Scientist: The target is a family 20 glycosylhydrolase from Histomonas meleagridis, possibly a single domain of it: MLGWKTGETTPEWDKKKWDISSAVKSNGTYEITFKYTHGKHRLDMKDVKITCDGKTQGKDKHEGTAGFHHINNVYRITVDKYKEPVMLKAKLRSDGGNDSNGNILIRKV

The starting minibinder is: LVVFVDVNYNADAVISREFRDSSYYRRARRALRRLARSGRFEEYARRNGLDARRDDDGDLFLADRDARRLARLLVQ

Folding the sequences together gives this model.
């Protein structure tokens, strides 16, 4: 589904974008989880945001990590002005290499 | 369906999953990267009647019909 896989990240911060219009259909608060599944290198994330029709929604500014141990890898973002396309944006890096894999889970809370 | 172009770097495009695993996706992505690196993406979009818009981060994007039309134009 949504996620990241080996070769898509490097040790350097890079912008990533996902079309999440299938998961976000209305105003509300959405929980986004970066769930690490396997690999040699943890995932770091920052600047996680949702945009609707190009407009930034919600502000969750914490940085996080996902791996066998995870810190702040769950984000709660409020969509106030729902309009497609709905995009998830984040800056990601995989500490130490490019072998990081996981799923991005989105649910309305 | 959305296509994003980071005109400052990596000329990346986000194409919905319905195109991701096809030869059209690979050709479209390569053609889009060449177009973005040329600096002419906005001009190309205007000439082809595509509504290229800027989001709050300054990234250009096309949505829905315009994104689908761009993908088809790039691989014909």
């Amino acid at each position: 589904m949504l996620g990241w896989k080996t070769g898509e990240t490097t040790p350097e911060w890079d912008k990533k974008k996902w079309d999440i219009s299938s998961a976000v259909k209305s105003n509300g608060t959405y929980e986004i989880t970066f769930k690490y599944t396997h690999g040699k290198h943890r995932l770091d994330m920052k600047d996680v945001k949702i945009t609707c029709d190009g407009k930034t929604q919600g502000k969750d500014k914490h940085e996080g990590t996902a791996g066998f141990h995870h810190i702040n890898n769950v984000y709660r973002i409020t969509v106030d002005k729902y309009k497609e396309p709905v995009m998830l944006k984040a800056k990601l890096r995989s500490d130490g290499g490019n072998d990081s894999n996981g799923n991005i889970l989105i649910r309305k809370v | 369906l959305v296509v994003f172009v980071d005109v400052n770097y990596n000329a990346d495009a986000v194409i919905s999953r319905e195109f991701r695993d096809s030869s059209y996706y690979r050709r479209a992505r390569r053609a889009l990267r060449r177009l973005a690196r040329s600096g002419r993406f906005e001009e190309y979009a205007r000439r082809n009647g595509l509504d290229a818009r800027r989001d709050d981060d300054g990234d250009l994007f096309l949505a829905d019909r315009d994104a689908r039309r761009l993908a088809r134009l790039l691989v014909q």

All structures and effects here come from computation, not experiment.

Suppose S22T and S38A go into the binder together. What happens to binding?

Colleague: It is predicted to weaken. Neither position, in a loop and a helix respectively, keeps contact with the target before or after. Yet the binder shifts, pulling its Val2 off target Pro85 and Met87, and its Phe4 off target Lys17. The contacts don't reveal why.

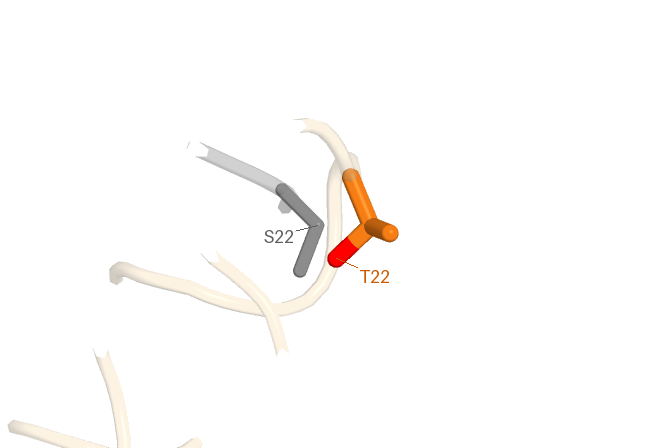
S22T, with the old binder overlaid on the new pose; close-ups show old side chains gray, new ones orange and target residues blue, though none is near enough here. Throughout, dashed lines are the polar contacts of just the one model drawn; a bond that most other predictions lack is treated as absent in the text.

Scientist: Is the D56Y version a better binder than the running best?

Colleague: No, it's predicted to be far poorer. The binder's loop residue Asp56 forms a salt bridge with target Lys55 and hydrogen bonds with Gly54 and Thr56. With tyrosine, no reliable binding arrangement emerges. A bulky, neutral ring probably cannot replace that compact, charged anchor.

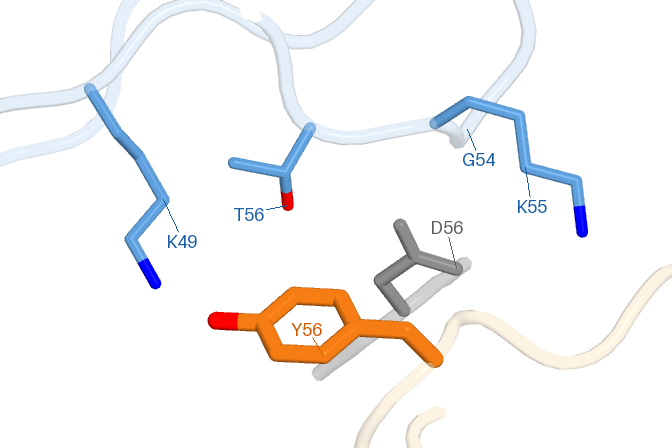
D56Y overlaid on the earlier pose, beside target Lys49, Gly54, Lys55 and Thr56.

Scientist: Your verdict on R53L: a help, a hindrance or neither?

Colleague: A predicted hindrance. The binder's Arg53, on its third strand, pairs with target Asp53. Leucine has no charge to offer and loses touch. The binder shifts, and although its Asp6 gains a salt bridge to target Lys17, its Val2 and Phe4 lose packing.

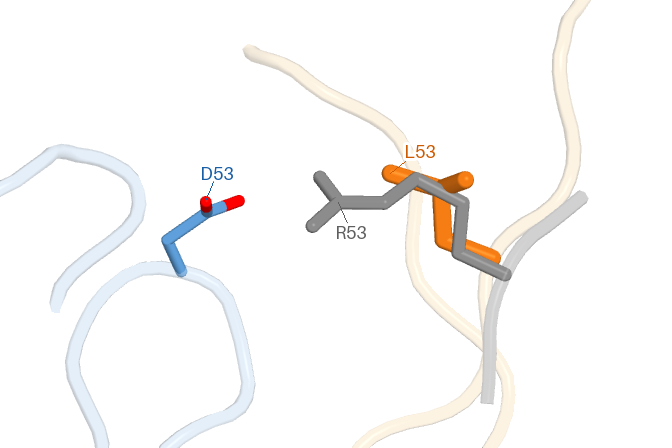
R53L beside target Asp53.

Scientist: Does binding survive F61M intact?

Colleague: No, it's expected to weaken. The binder's Phe61, on the fourth strand, rests against target Asp53, Gly54 and Pro85. Methionine misses Asp53, and the binder moves, gaining contacts at target Lys17 and Trp18 but again losing packing through its Val2 and Phe4. A flat ring may seat it better than a flexible chain.

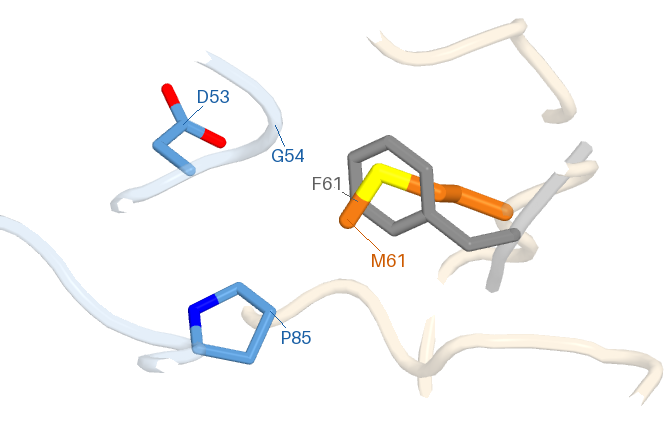
F61M beside target Asp53, Gly54 and Pro85.

Scientist: Is A13I favourable or unfavourable?

Colleague: Favourable in the predictions, so it joins the running best. Neither side chain holds a contact with the target, but the binder's Leu1 gains a backbone hydrogen bond to target Asp19, its Phe4 reaches Lys89, and its Val14 reaches Trp18. Isoleucine suits strands, so it may steady the binder's second strand.

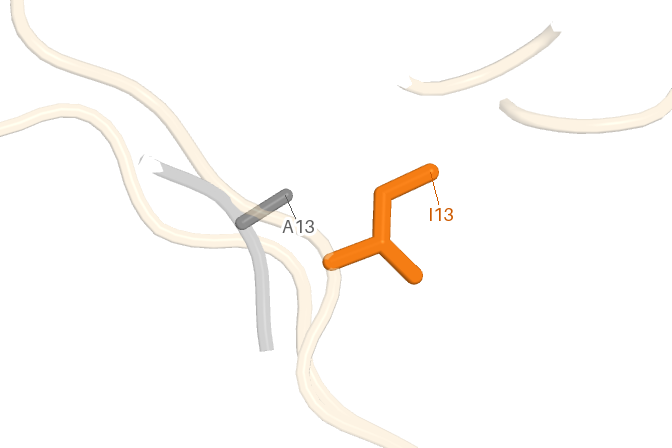
A13I, with no target residue near enough to draw.

Scientist: What if F4L and D6N go in together?

Colleague: Predicted binding drops. On the binder's first strand, Phe4 lies against target Lys17, Met87 and Lys89, whereas leucine reaches only Lys17. Binder Asp6 just grazes target Lys15, and asparagine loses even that. Reduced packing is a plausible cause, but the mutations aren't separated here.

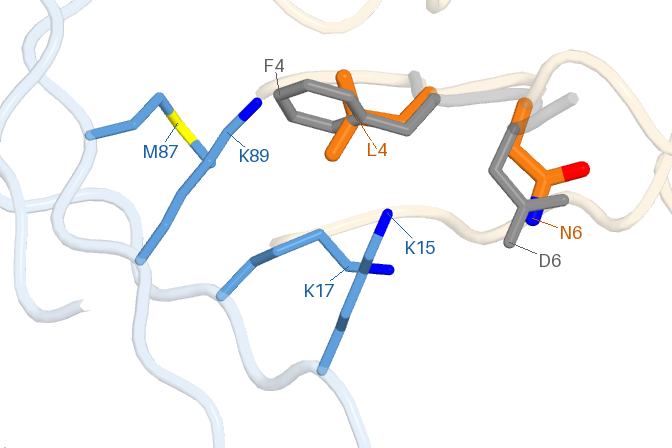
F4L and D6N beside target Lys15, Lys17, Met87 and Lys89.

Scientist: Does A63L beat the running best?

Colleague: No, it's a poorer binder as modelled. Both alanine and leucine in this binder loop touch target Pro85, so the extra bulk adds no partner. Meanwhile binder Leu1 loses its bond to target Asp19, perhaps because the larger side chain nudges the binder.

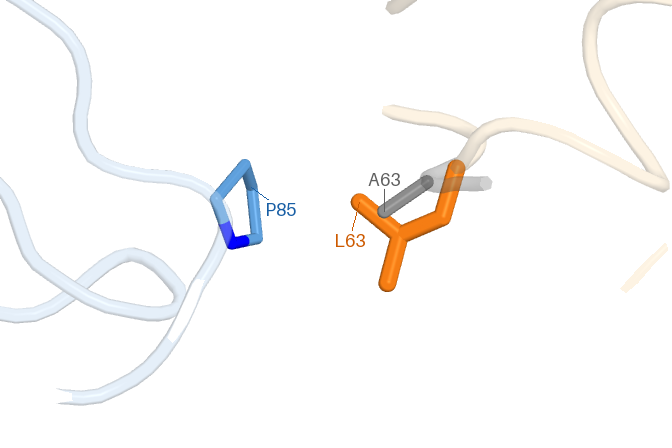
A63L beside target Pro85.

Scientist: Is D57N a help or a hindrance?

Colleague: A hindrance, by prediction. The binder's loop residue Asp57 forms salt bridges with target Lys49 and Lys89. Asparagine, similar in size but neutral, only brushes those lysines, Thr51 and Thr56. That points to charge as the useful feature.

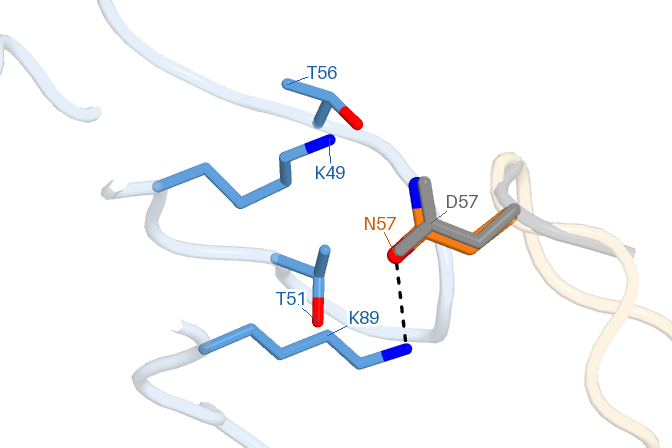
D57N beside target Lys49, Thr51, Thr56 and Lys89.

Scientist: Does binding hold up with V2Y and D57Y?

Colleague: No, predicted binding falls sharply, with no dependable placement of the binder. Its Val2 normally nestles against target Pro85 and Met87, and its Asp57 pairs with the lysines. Crowding, lost charge or both could be responsible.

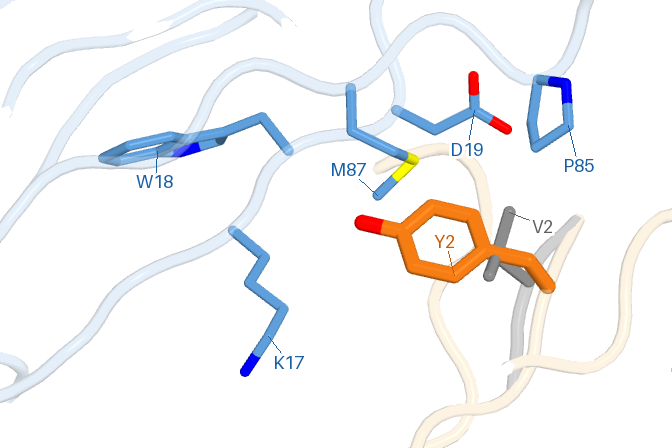
V2Y overlaid on the earlier pose, beside target Lys17, Trp18, Asp19, Pro85 and Met87.

Scientist: Is F4W favourable or unfavourable?

Colleague: Unfavourable, as computed. Like leucine, tryptophan keeps target Lys17 but loses Met87 and Lys89. With smaller and larger replacements both missing those contacts, phenylalanine seems to match the available space.

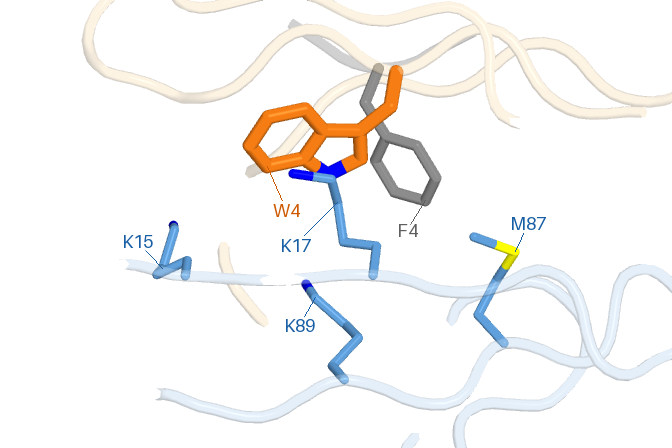
F4W beside target Lys15, Lys17, Met87 and Lys89.

Scientist: Suppose the binder takes V14T. What happens?

Colleague: It is expected to bind more weakly. The binder's Val14, on the second strand, touches target Lys17, Trp18, Asp19 and Met87. Threonine keeps only Trp18 and Asp19. It has valine's shape, but its hydroxyl probably suits methionine and lysine's carbon chain less well than a methyl does.

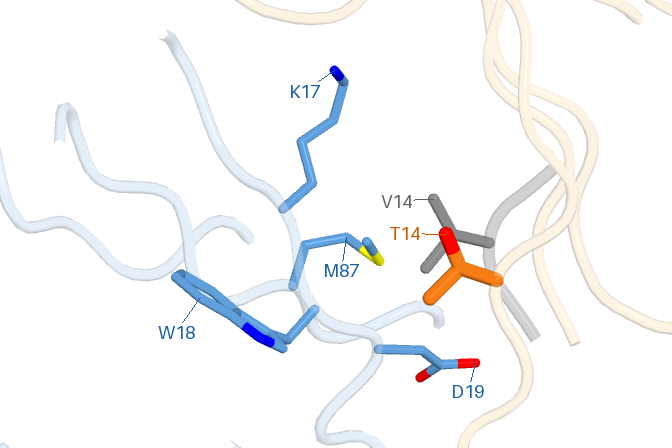
V14T beside target Lys17, Trp18, Asp19 and Met87.

Scientist: Is the L1M version better than the running best?

Colleague: Yes, it's predicted to be better, and is carried forward alongside A13I. The binder's first residue makes the same backbone hydrogen bond to target Asp19 either way, so the contacts don't explain the gain.

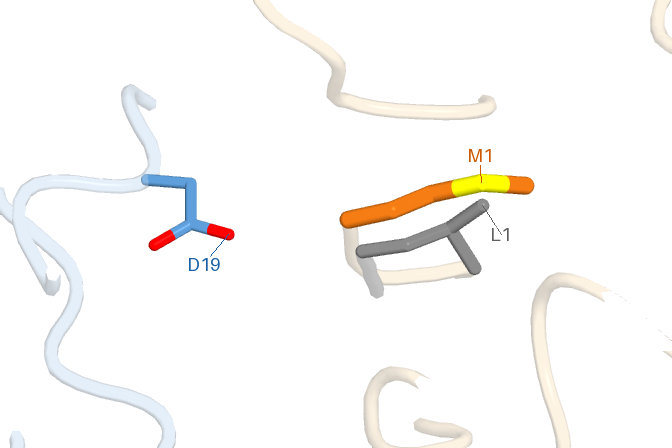
L1M beside target Asp19.

Scientist: Your verdict on R53H with D55W?

Colleague: A large predicted hindrance, leaving no trustworthy model of the complex. On the binder's third strand, Arg53 pairs with target Asp53, while Asp55 sits against target Gly54 and pairs with Lys89. Mostly neutral histidine and bulky tryptophan are unlikely to preserve those pairings, though their separate effects are unknown.

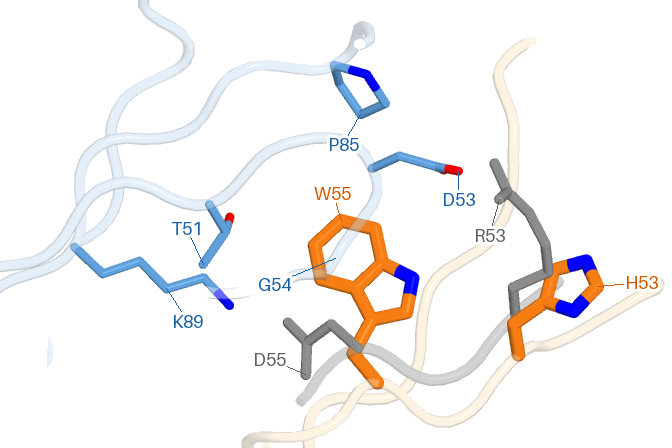
D55W and R53H beside target Thr51, Asp53, Gly54, Pro85 and Lys89.

Scientist: Does binding survive D55Q?

Colleague: No, it weakens greatly in the predictions. Glutamine still touches target Gly54, but the salt bridge to Lys89 becomes a neutral hydrogen bond. The binder's Met1 and Val2 also lose their hold on the target. A short, charged side chain here may position the wider interface.

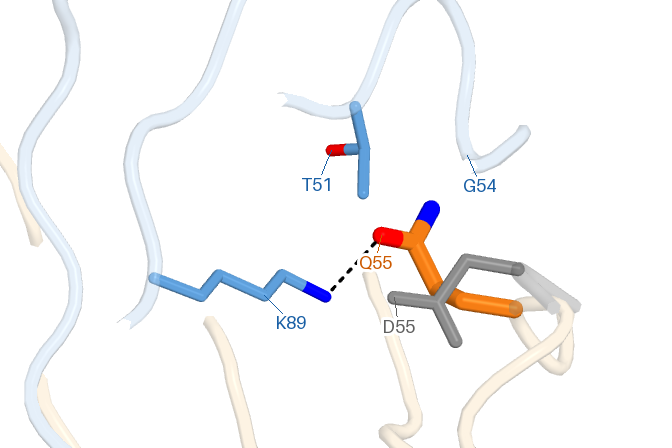
D55Q beside target Thr51, Gly54 and Lys89.

Scientist: Is M1N favourable or unfavourable?

Colleague: Strongly unfavourable, as modelled. The backbone bond to target Asp19 disappears and the binder shifts, its Val2 leaving target Met87 and its Val14 leaving Lys17 and Trp18. Leucine and methionine can both support that bond, so a hydrophobic side chain may help place this end of the chain.

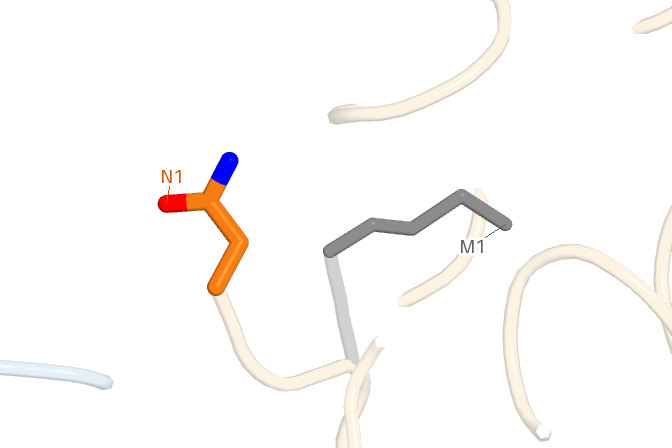
M1N, with the old binder overlaid on the new pose and no target residue near enough to draw.

Scientist: What if D55Y and F61M are combined?

Colleague: Predicted binding drops steeply, and no convincing arrangement is found. This removes the binder's charge facing target Lys89 and its ring against Gly54 and Pro85. The result agrees with earlier trials at both positions, but doesn't apportion the loss.

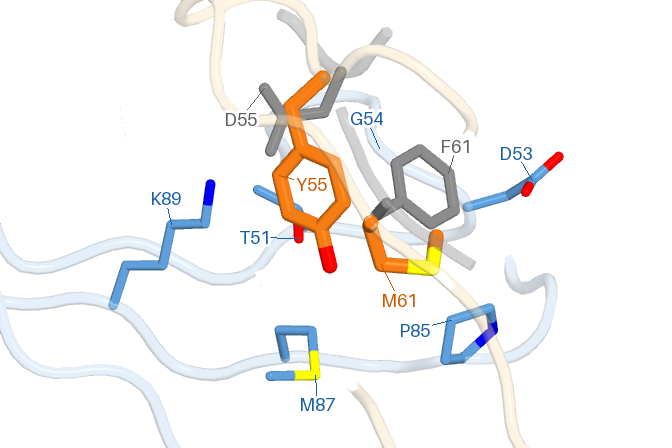
D55Y and F61M beside target Thr51, Asp53, Gly54, Pro85, Met87 and Lys89.

Scientist: Does D12E with D59E outdo the running best?

Colleague: Yes, it's the better binder by prediction, and both mutations stay. On the binder's second strand, Asp12 has no lasting contact, whereas Glu12 forms a salt bridge with target Lys17. On the fourth, Glu59 also pairs with Lys17, giving up Asp59's links to target Lys15 and Lys89. Glutamate's longer reach may help, but neither mutation can be credited alone.

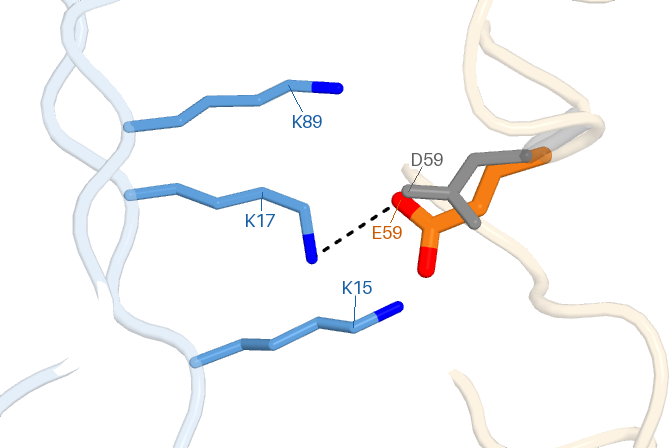
D59E beside target Lys15, Lys17 and Lys89.

Scientist: Are V2T and R20L together a help or a hindrance?

Colleague: A hindrance, as computed. The binder's Thr2 hydrogen-bonds to target Asp19 instead of lying against Pro85 and Met87 as valine does. In a binder loop, Leu20 loses arginine's salt bridge to target Glu8. Either loss could matter.

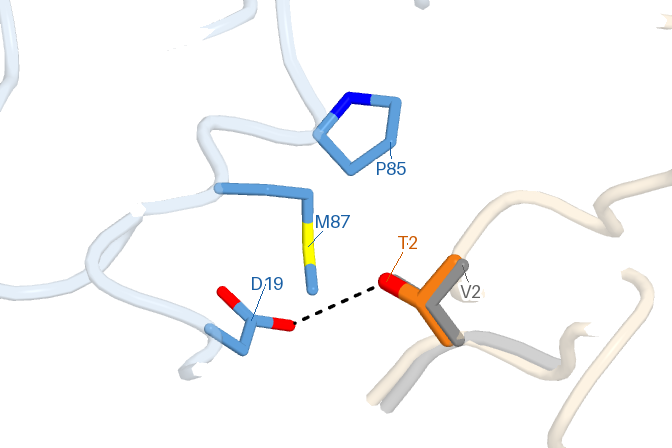
V2T beside target Asp19, Pro85 and Met87.

Scientist: Does binding survive A63L on the present running best?

Colleague: No, it's predicted to weaken greatly. Leucine still touches target Pro85, and binder Glu59 gains a salt bridge to target Lys89. But the binder's Met1 loses target Asp19, its Val2 loses Met87, and its Phe4 loses Lys89. Again, bulk here seems to unsettle packing elsewhere.

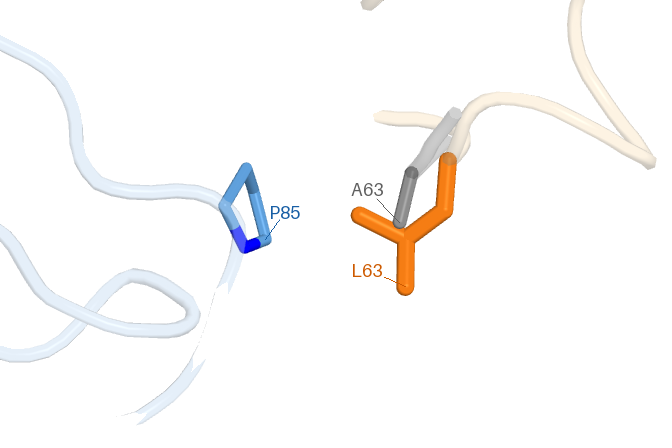
A63L beside target Pro85.

Scientist: Which design is best overall?

Colleague: The one carrying L1M, D12E, A13I and D59E, predicted to bind far better than the start: MVVFVDVNYNAEIVISREFRDSSYYRRARRALRRLARSGRFEEYARRNGLDARRDDDGELFLADRDARRLARLLVQ

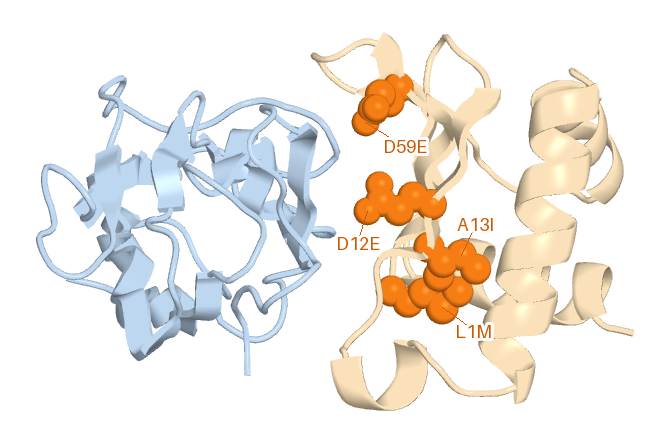
The final complex, with the target pale blue, the binder pale orange and side chains differing from the start as orange spheres.

Scientist: What does this target want from a binder?

Colleague: The predictions favor acidic side chains facing its lysines. That means aspartate at binder positions 55, 56 and 57, serving target Lys49, Lys55 and Lys89, and glutamates at 12 and 59, assessed only together, facing Lys17. Binder Arg53 complements target Asp53, and the modelled Arg17 and Arg20 pair with target Glu8.

They also favor closely fitted hydrophobic groups around target Pro85 and Met87: the binder's Val2, Phe4, Val14, Phe61 and small Ala63. Methionine at binder position 1 and isoleucine at 13 help, apparently indirectly.

Avoid neutralizing the binder's aspartates at 55 to 57 or its Arg53, making positions 1 or 14 polar, replacing Phe4 or Phe61, or enlarging Ala63. Check the whole interface after each mutation, since predicted losses often appear far from the changed residue.